Target, an acyl-CoA thioester hydrolase from Halobacteria: MSTYVTEIPVRFRDIDAMGHVNNAVYATYLEQARTAYVRDVLGADLSSIPTVLASLSLEFRRPVLLEDGSVTVEIDVPELGESSVPMTYEIRAEDGVVAEAESVQVAVDDEGSSRPISEDHRTAIESYHGL

Starting antibody Fv: VH: EVQLQQSGPELVKPGASVKMSCKASGYTFTSHSMHWVKQKPGQGLEWIGYIDLGYGYIKYNEKFKGKATLTSDKSSSTAYMELSSLTSEDSAVYYCARGFAMDYWGQGTLVTVSA VL: DIVMTQSPATLSVTPGDRVSLSCRASQSVNKFLHWYRQKSHESPRLLIKYVSQLESGIPSRFSGSGSGSDFTLSINSVEPEDVGVYYCQNANPTQTTFGSGTKLEIK

Backbone model:
Amino acid sequence: MSTYVTEIPVRFRDIDAMGHVNNAVYATYLEQARTAYVRDVLGADLSSIPTVLASLSLEFRRPVLLEDGSVTVEIDVPELGESSVPMTYEIRAEDGVVAEAESVQVAVDDEGSSRPISEDHRTAIESYHGL
Amino acid sequence: EVQLQQSGPELVKPGASVKMSCKASGYTFTSHSMHWVKQKPGQGLEWIGYIDLGYGYIKYNEKFKGKATLTSDKSSSTAYMELSSLTSEDSAVYYCARGFAMDYWGQGTLVTVSA
Amino acid sequence: DIVMTQSPATLSVTPGDRVSLSCRASQSVNKFLHWYRQKSHESPRLLIKYVSQLESGIPSRFSGSGSGSDFTLSINSVEPEDVGVYYCQNANPTQTTFGSGTKLEIK
């Protein structure tokens, strides 16, 4: 059973006039983390797997600063649907959690309709997270 | 019953190319990736790459980029591998295997490269 | 590249013995570790996937354990039919490699 962890650099362009990472940028950190997850757990490029983001929620705990250098994003998959992949996230800086998030991705066909997760991907996700 | 039936043995000359097949049956062809594995006589297993048969995504072991080309034909449920610019180092048995866990394997295709 | 080192290279045993085969990765492979047996003149056969998940149809005398970079395949009572070469595999989707193999023989 494993939590997926990846490191995302904080970039100068992420910082708003208040000296903090813009709240909207956290969603891009989650997308970058999902891209790494698909590469590392499924062996695929995210652009080559048709999915749609059905929902996303973020809870902000603390600001992130340029001085933090990077954040880590932890991803868990608590369960799998036939076509859906719910994910939970923690975004962490050196001293703890700076944000928490949830999302649901849905596998789709060429016409945009939901489709079952491939057996190859289902097995990989289930084995990675101990489901 | 899941089966992977591979094409027969090939005797080829150095510098030539060979294309072998792996016909799948007993399951939905696009539900799993197809992997290819090389085994030289009396030696271990070496991973060549895979093709995701649903999405068409292909991944190669760097050692085999430019040597191996993976393709598929969904209508015949058949995966293909072509080896180019053959040398004696390419003489081996080549297996196809289903999925990341490689739970089913073909019987192997023997390729012999001889001057 | 991740190197998978198996030991011993050859293991000679008596039927009924409990045996353990070692597989060590040069870097962590997380849970992406599978075990196969290849009998003479046959294709490899999956025994255990993702470290410890016994494949359907494989006898319960086989088990897998380990984590990160150190893994073990155990056979709690070897049968004559278990003769063959055992391979571990780093099955990480981004880079996969096989171990060198352990040959299991009956005395």

The site comprised two helical stretches of the target, R39 to L42 and E119 to Y128, and nearby loop residues including G43, I49, P50 and R115. In the starting design, VH gathered around the acidic target residues E119 and D120 and reached the loops, while VL lay against target R39 to G43, T123, S127 and Y128. Numbering is sequential along each chain and follows no antibody scheme. All structures and outcomes here were computed, and none was tested experimentally. Each variant was made from, and compared with, the best design so far, the incumbent.

VH D52T, in CDR-H2, greatly reduced predicted binding. The aspartate had only grazed target H121, yet with threonine no reliable pose was obtained. So slight a contact did not explain the loss, although an uncharged, branched side chain may have altered the shape of the loop.

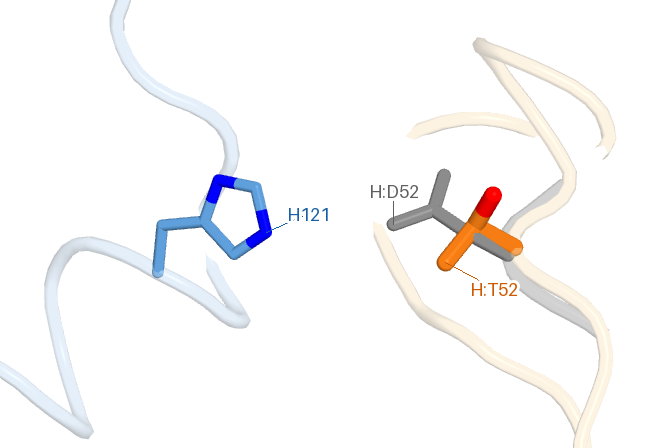
VH D52T near target H121, with the variant laid onto the earlier pose, the old side chain in gray, the new one in orange and target residues in blue. Each close-up shows one of several predicted models, with close polar atoms joined by dashes; only those that persist from model to model count as bonds in the text.

With VH F100L/VL Y50K, predicted binding was much weaker. VH F100, in CDR-H3, had packed against target L42 and D120 and hydrogen-bonded to D120 through its backbone. VL Y50, in CDR-L2, had rested on target T123 and S127. The variant could not be placed with confidence. Both mutations removed a broad aromatic face, a plausible cause, but their effects could not be separated.

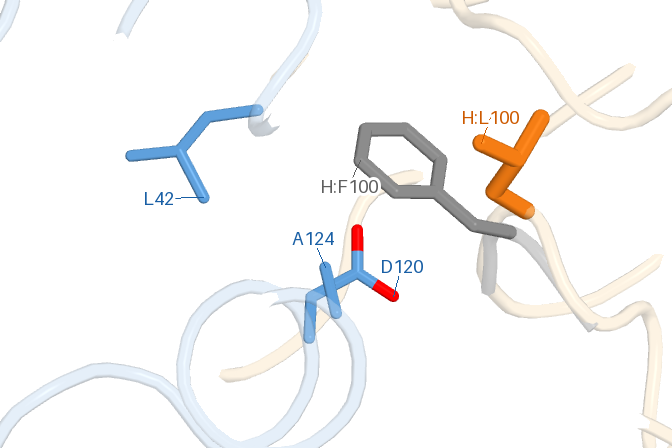
VH F100L with target L42, D120 and A124, the variant laid onto the earlier pose.

VL K31H, in CDR-L1, improved predicted binding. The lysine had made only marginal contact with target S2, S127 and Y128. Histidine hydrogen-bonded to the backbone of target V41 and packed against A124 and Y128, bridging the two helical stretches. VL F32 also gained contact with target G43, as did the framework residue VL K49 with target T123. A compact ring able to both pack and hydrogen-bond probably suited this spot better than a long, flexible cation. The variant became the incumbent.

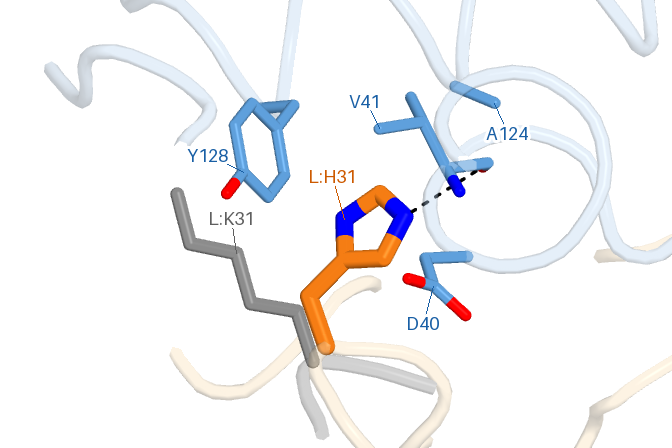
VL K31H with target D40, V41, A124 and Y128, the old binder laid onto the new pose.

VL Y50F left predicted binding far weaker. Tyrosine had covered target T123, A124 and S127, whereas phenylalanine reached only T123 and A124. VL H31 also lost its hydrogen bond to target V41 and its packing on A124, and VL K49 left target T123. The hydroxyl, the only group removed, may have helped to seat the ring on this partly polar helix face.

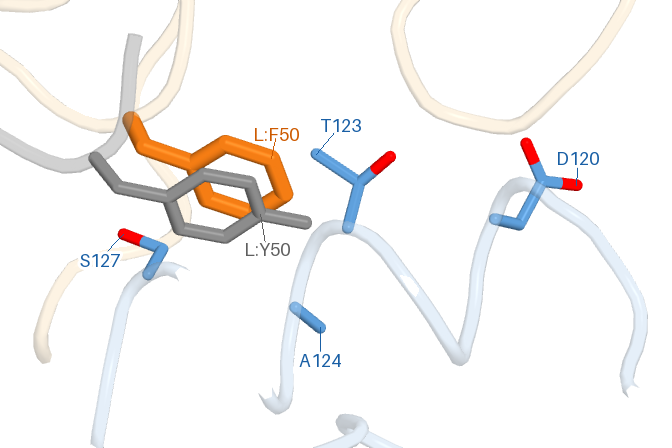
VL Y50F with target D120, T123, A124 and S127.

Predicted binding was stronger with VH Y55M/Y57D, both in CDR-H2. In the incumbent, VH Y55 had packed only on target P50, and VH Y57 had just brushed target S48. Methionine engaged target I49, P50 and H121, while the aspartate made no lasting contact. VH S31 also packed against target E119. A flexible, nonpolar side chain may have fitted this patch better than a rigid ring, but neither mutation was tested alone, so the gain belonged to the pair. Both were carried forward with VL K31H in the new incumbent.

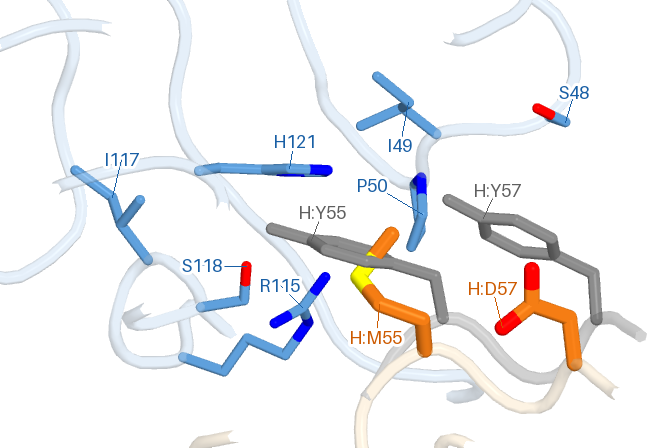
VH Y55M/Y57D with target S48, I49, P50, R115, I117, S118 and H121.

VH G99N/VL N92R sharply reduced predicted binding. In CDR-H3, the glycine had scarcely met target D120, and asparagine packed against it. In CDR-L3, VL N92 had lightly touched target G43, and arginine found no stable partner. VH M55 gained target R115, but VH S33 lost its backbone hydrogen bond to target D120 and VH S31 its packing on E119. The added side chain at VH 99 may have disturbed these neighbours.

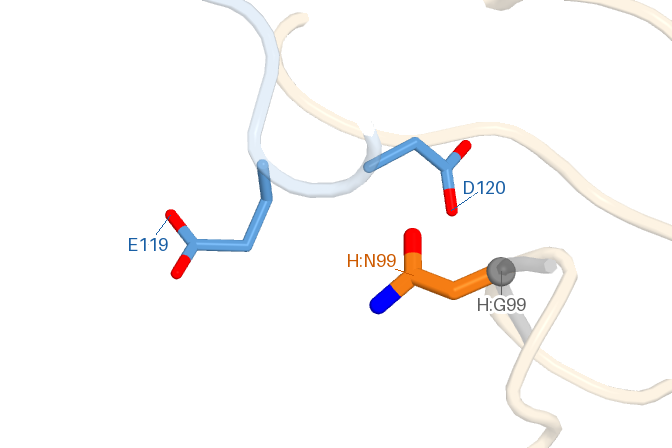
VH G99N with target E119 and D120.

VH G99N/VL F32N also gave much weaker predicted binding. VH N99 again met target D120, and the same VH S31 and S33 contacts disappeared. In CDR-L1, VL F32 had spread across target D40, V41, L42 and G43, which the smaller asparagine only skimmed. VH M55 exchanged target I49 for R115, and VL N30 gained contact with target D40. Packing thus appeared to suffer on both chains.

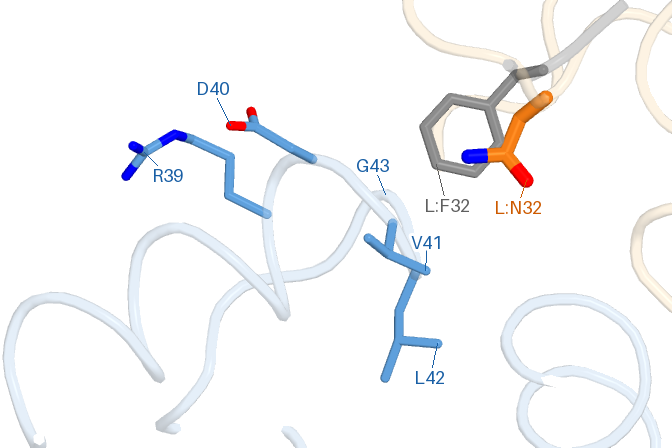
VL F32N with target R39, D40, V41, L42 and G43.

For VH G99N/VL P93N, the reduction in predicted binding was large. VL P93, in CDR-L3, had packed on target G43. Its replacement and the adjacent VL T94 both formed backbone hydrogen bonds with G43, and VL T94 reached target A44. These gains evidently did not offset the losses, which included the VL H31 bond to target V41 and the same VH S31 and S33 contacts.

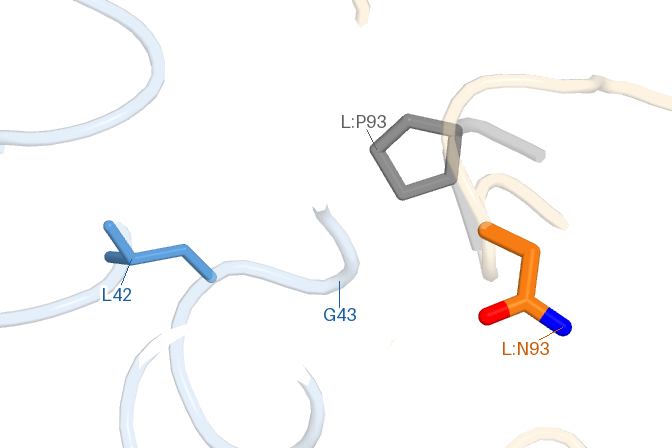
VL P93N with target L42 and G43.

VH G99N alone reduced predicted binding. Asparagine packed on target D120 where glycine had hardly touched it, and once more VH S33 lost its backbone bond to D120 and VH S31 its packing on target E119. These losses accompanied every variant containing the mutation, suggesting that glycine left room for CDR-H1 to settle against the helix. The drop was smaller than in the paired variants, so each partner mutation probably added a cost.

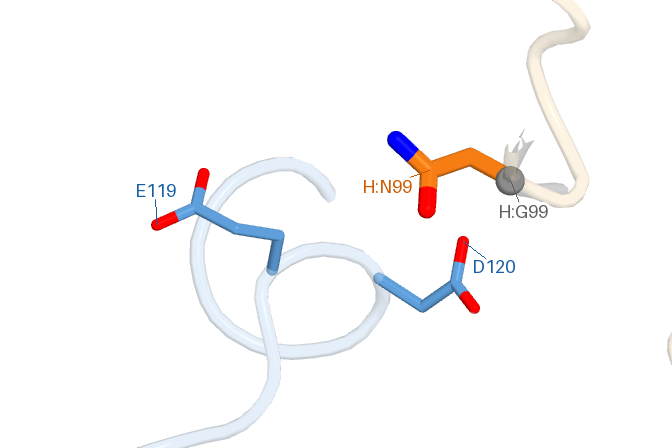
VH G99N, as a single mutation, with target E119 and D120.

VL P93N alone made predicted binding much weaker. In place of proline's packing on target G43, asparagine formed a backbone hydrogen bond with it and contacted target A44, while VL H31 lost target A124. These changes did not account for so large a drop. Proline restricts the backbone, and that rigidity may have been worth more to CDR-L3 than an extra hydrogen bond.

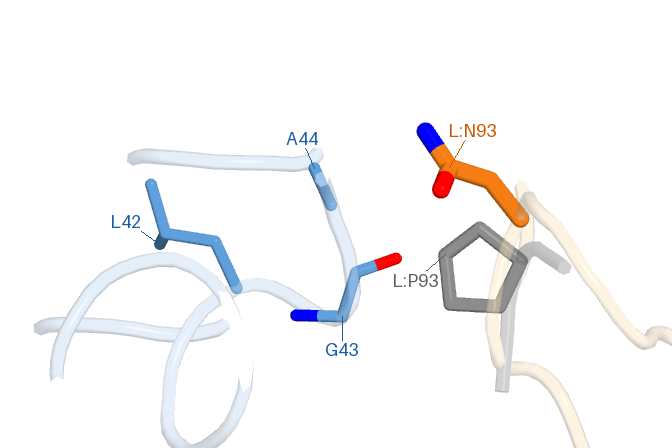
VL P93N with target L42, G43 and A44.

Predicted binding was reduced by VL F32N alone. The ring's broad contact with target D40 to G43 gave way to a hydrogen bond with the D40 backbone. VL N30 also bonded to and packed on target D40, and VL N92 packed on target G43. The new contacts apparently could not replace aromatic cover over a stretch containing the nonpolar V41 and L42.

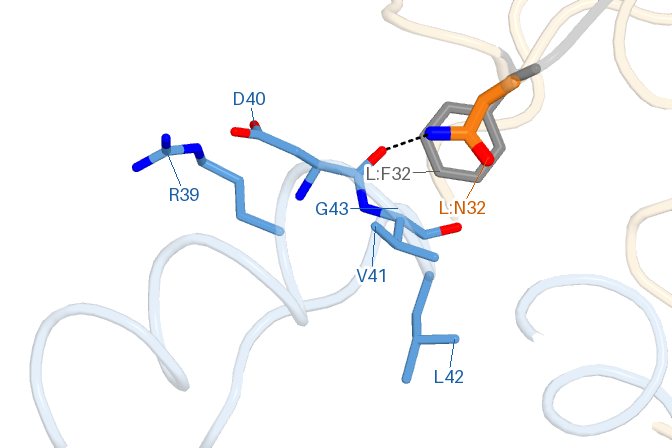
VL F32N with target R39, D40, V41, L42 and G43.

VL Y50F, now on the incumbent carrying VH Y55M/Y57D, again greatly reduced predicted binding. This time phenylalanine kept tyrosine's contacts with target T123, A124 and S127, but VH M55 lost target I49 and H121. Loss of the S127 contact therefore could not explain both results. Each involved losses elsewhere, suggesting that the hydroxyl influenced how the whole Fv sat, although no hydrogen bond from it was seen.

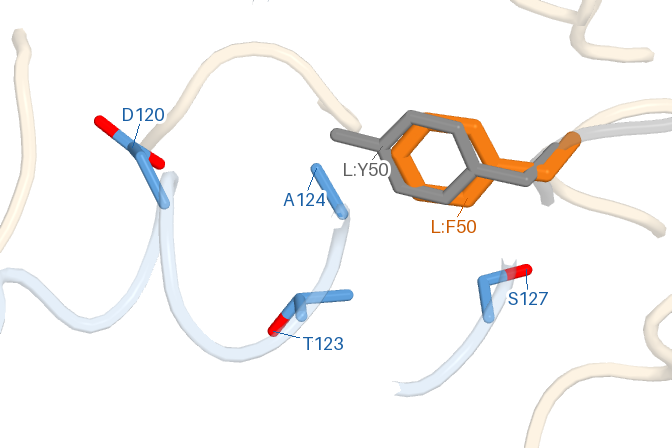
VL Y50F with target D120, T123, A124 and S127.

With VL N92R/P93N, predicted binding fell steeply. Both original residues had lain by target G43, the asparagine loosely and the proline closely, and the variant yielded no dependable pose. VL P93N had been very costly by itself, so the share due to arginine was unclear.

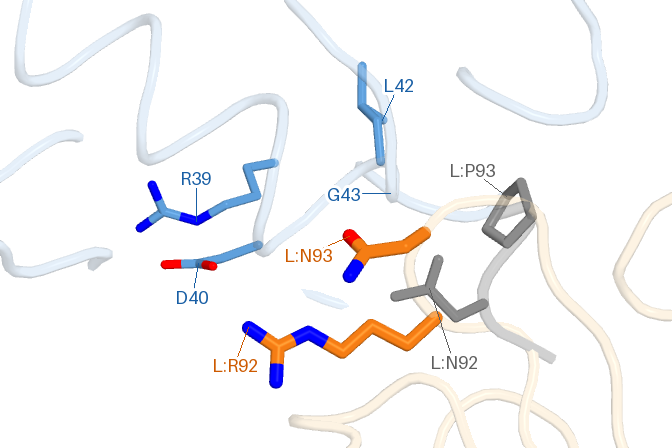
VL N92R/P93N with target R39, D40, L42 and G43, the variant laid onto the earlier pose.

VL F32N/N92R gave far weaker predicted binding. VL N32 again traded the ring's packing for a bond to the target D40 backbone, and VL N30 again engaged D40. Arginine, replacing a light contact with target G43, only grazed R39 and G43. VL Q53 gained packing on target S127, but VH M55 lost target I49 and H121. The drop exceeded that for VL F32N alone, suggesting that a long cation was poorly accommodated at VL 92.

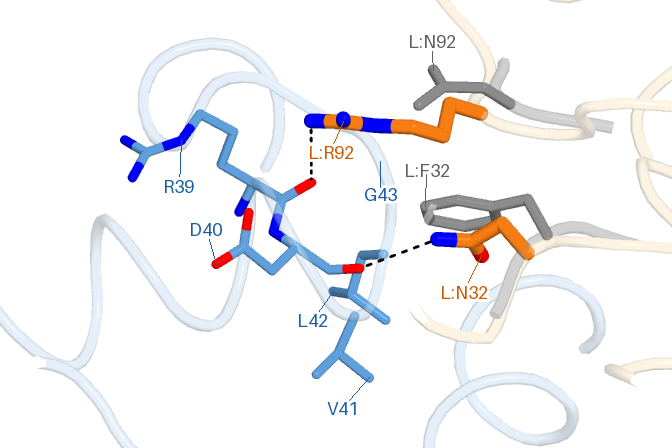
VL F32N/N92R with target R39, D40, V41, L42 and G43.

The best design overall carried VH Y55M/Y57D and VL K31H. Its predicted binding was much stronger than that of the starting design, and its modelled interface was moderately confident.

Final design: VH: EVQLQQSGPELVKPGASVKMSCKASGYTFTSHSMHWVKQKPGQGLEWIGYIDLGMGDIKYNEKFKGKATLTSDKSSSTAYMELSSLTSEDSAVYYCARGFAMDYWGQGTLVTVSA VL: DIVMTQSPATLSVTPGDRVSLSCRASQSVNHFLHWYRQKSHESPRLLIKYVSQLESGIPSRFSGSGSGSDFTLSINSVEPEDVGVYYCQNANPTQTTFGSGTKLEIK

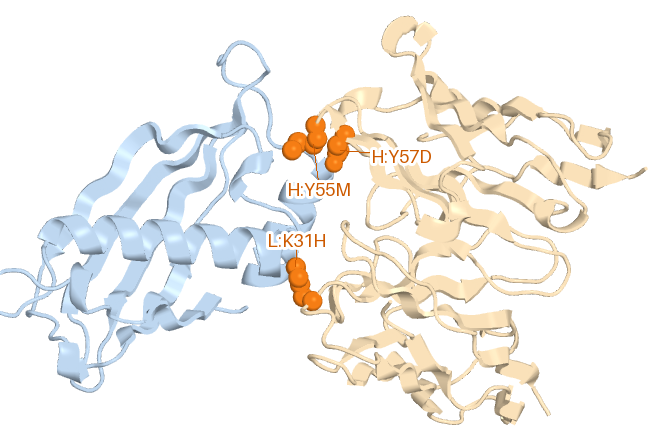
The final complex, with the target in pale blue, the binder in pale orange and side chains that differ from the start as orange spheres.

The predictions favored a binder that held both helical stretches and the adjoining loop. At target E119 and D120, they favored hydrogen bonds from the small VH S31 and S33 and from the backbone of VH F100, with glycine kept at VH 99. VH D52 was preferred to threonine even though it ended up near the like charge of target D120. Target I49, P50 and H121 accepted a flexible, nonpolar methionine at VH 55, tested only alongside VH D57.

On VL, the predictions favored rings: histidine at 31 to link target V41 with A124 and Y128, phenylalanine at 32 over target D40 to G43, tyrosine with its hydroxyl at 50 against target T123, A124 and S127, and proline at 93 on target G43. VL K49 and Q53 supported the contact with target T123 and S127. The predictions disfavored crowding target D120, placing arginine at VL 92 (tested only in pairs), and exchanging a well-packed ring for asparagine, even when new hydrogen bonds formed.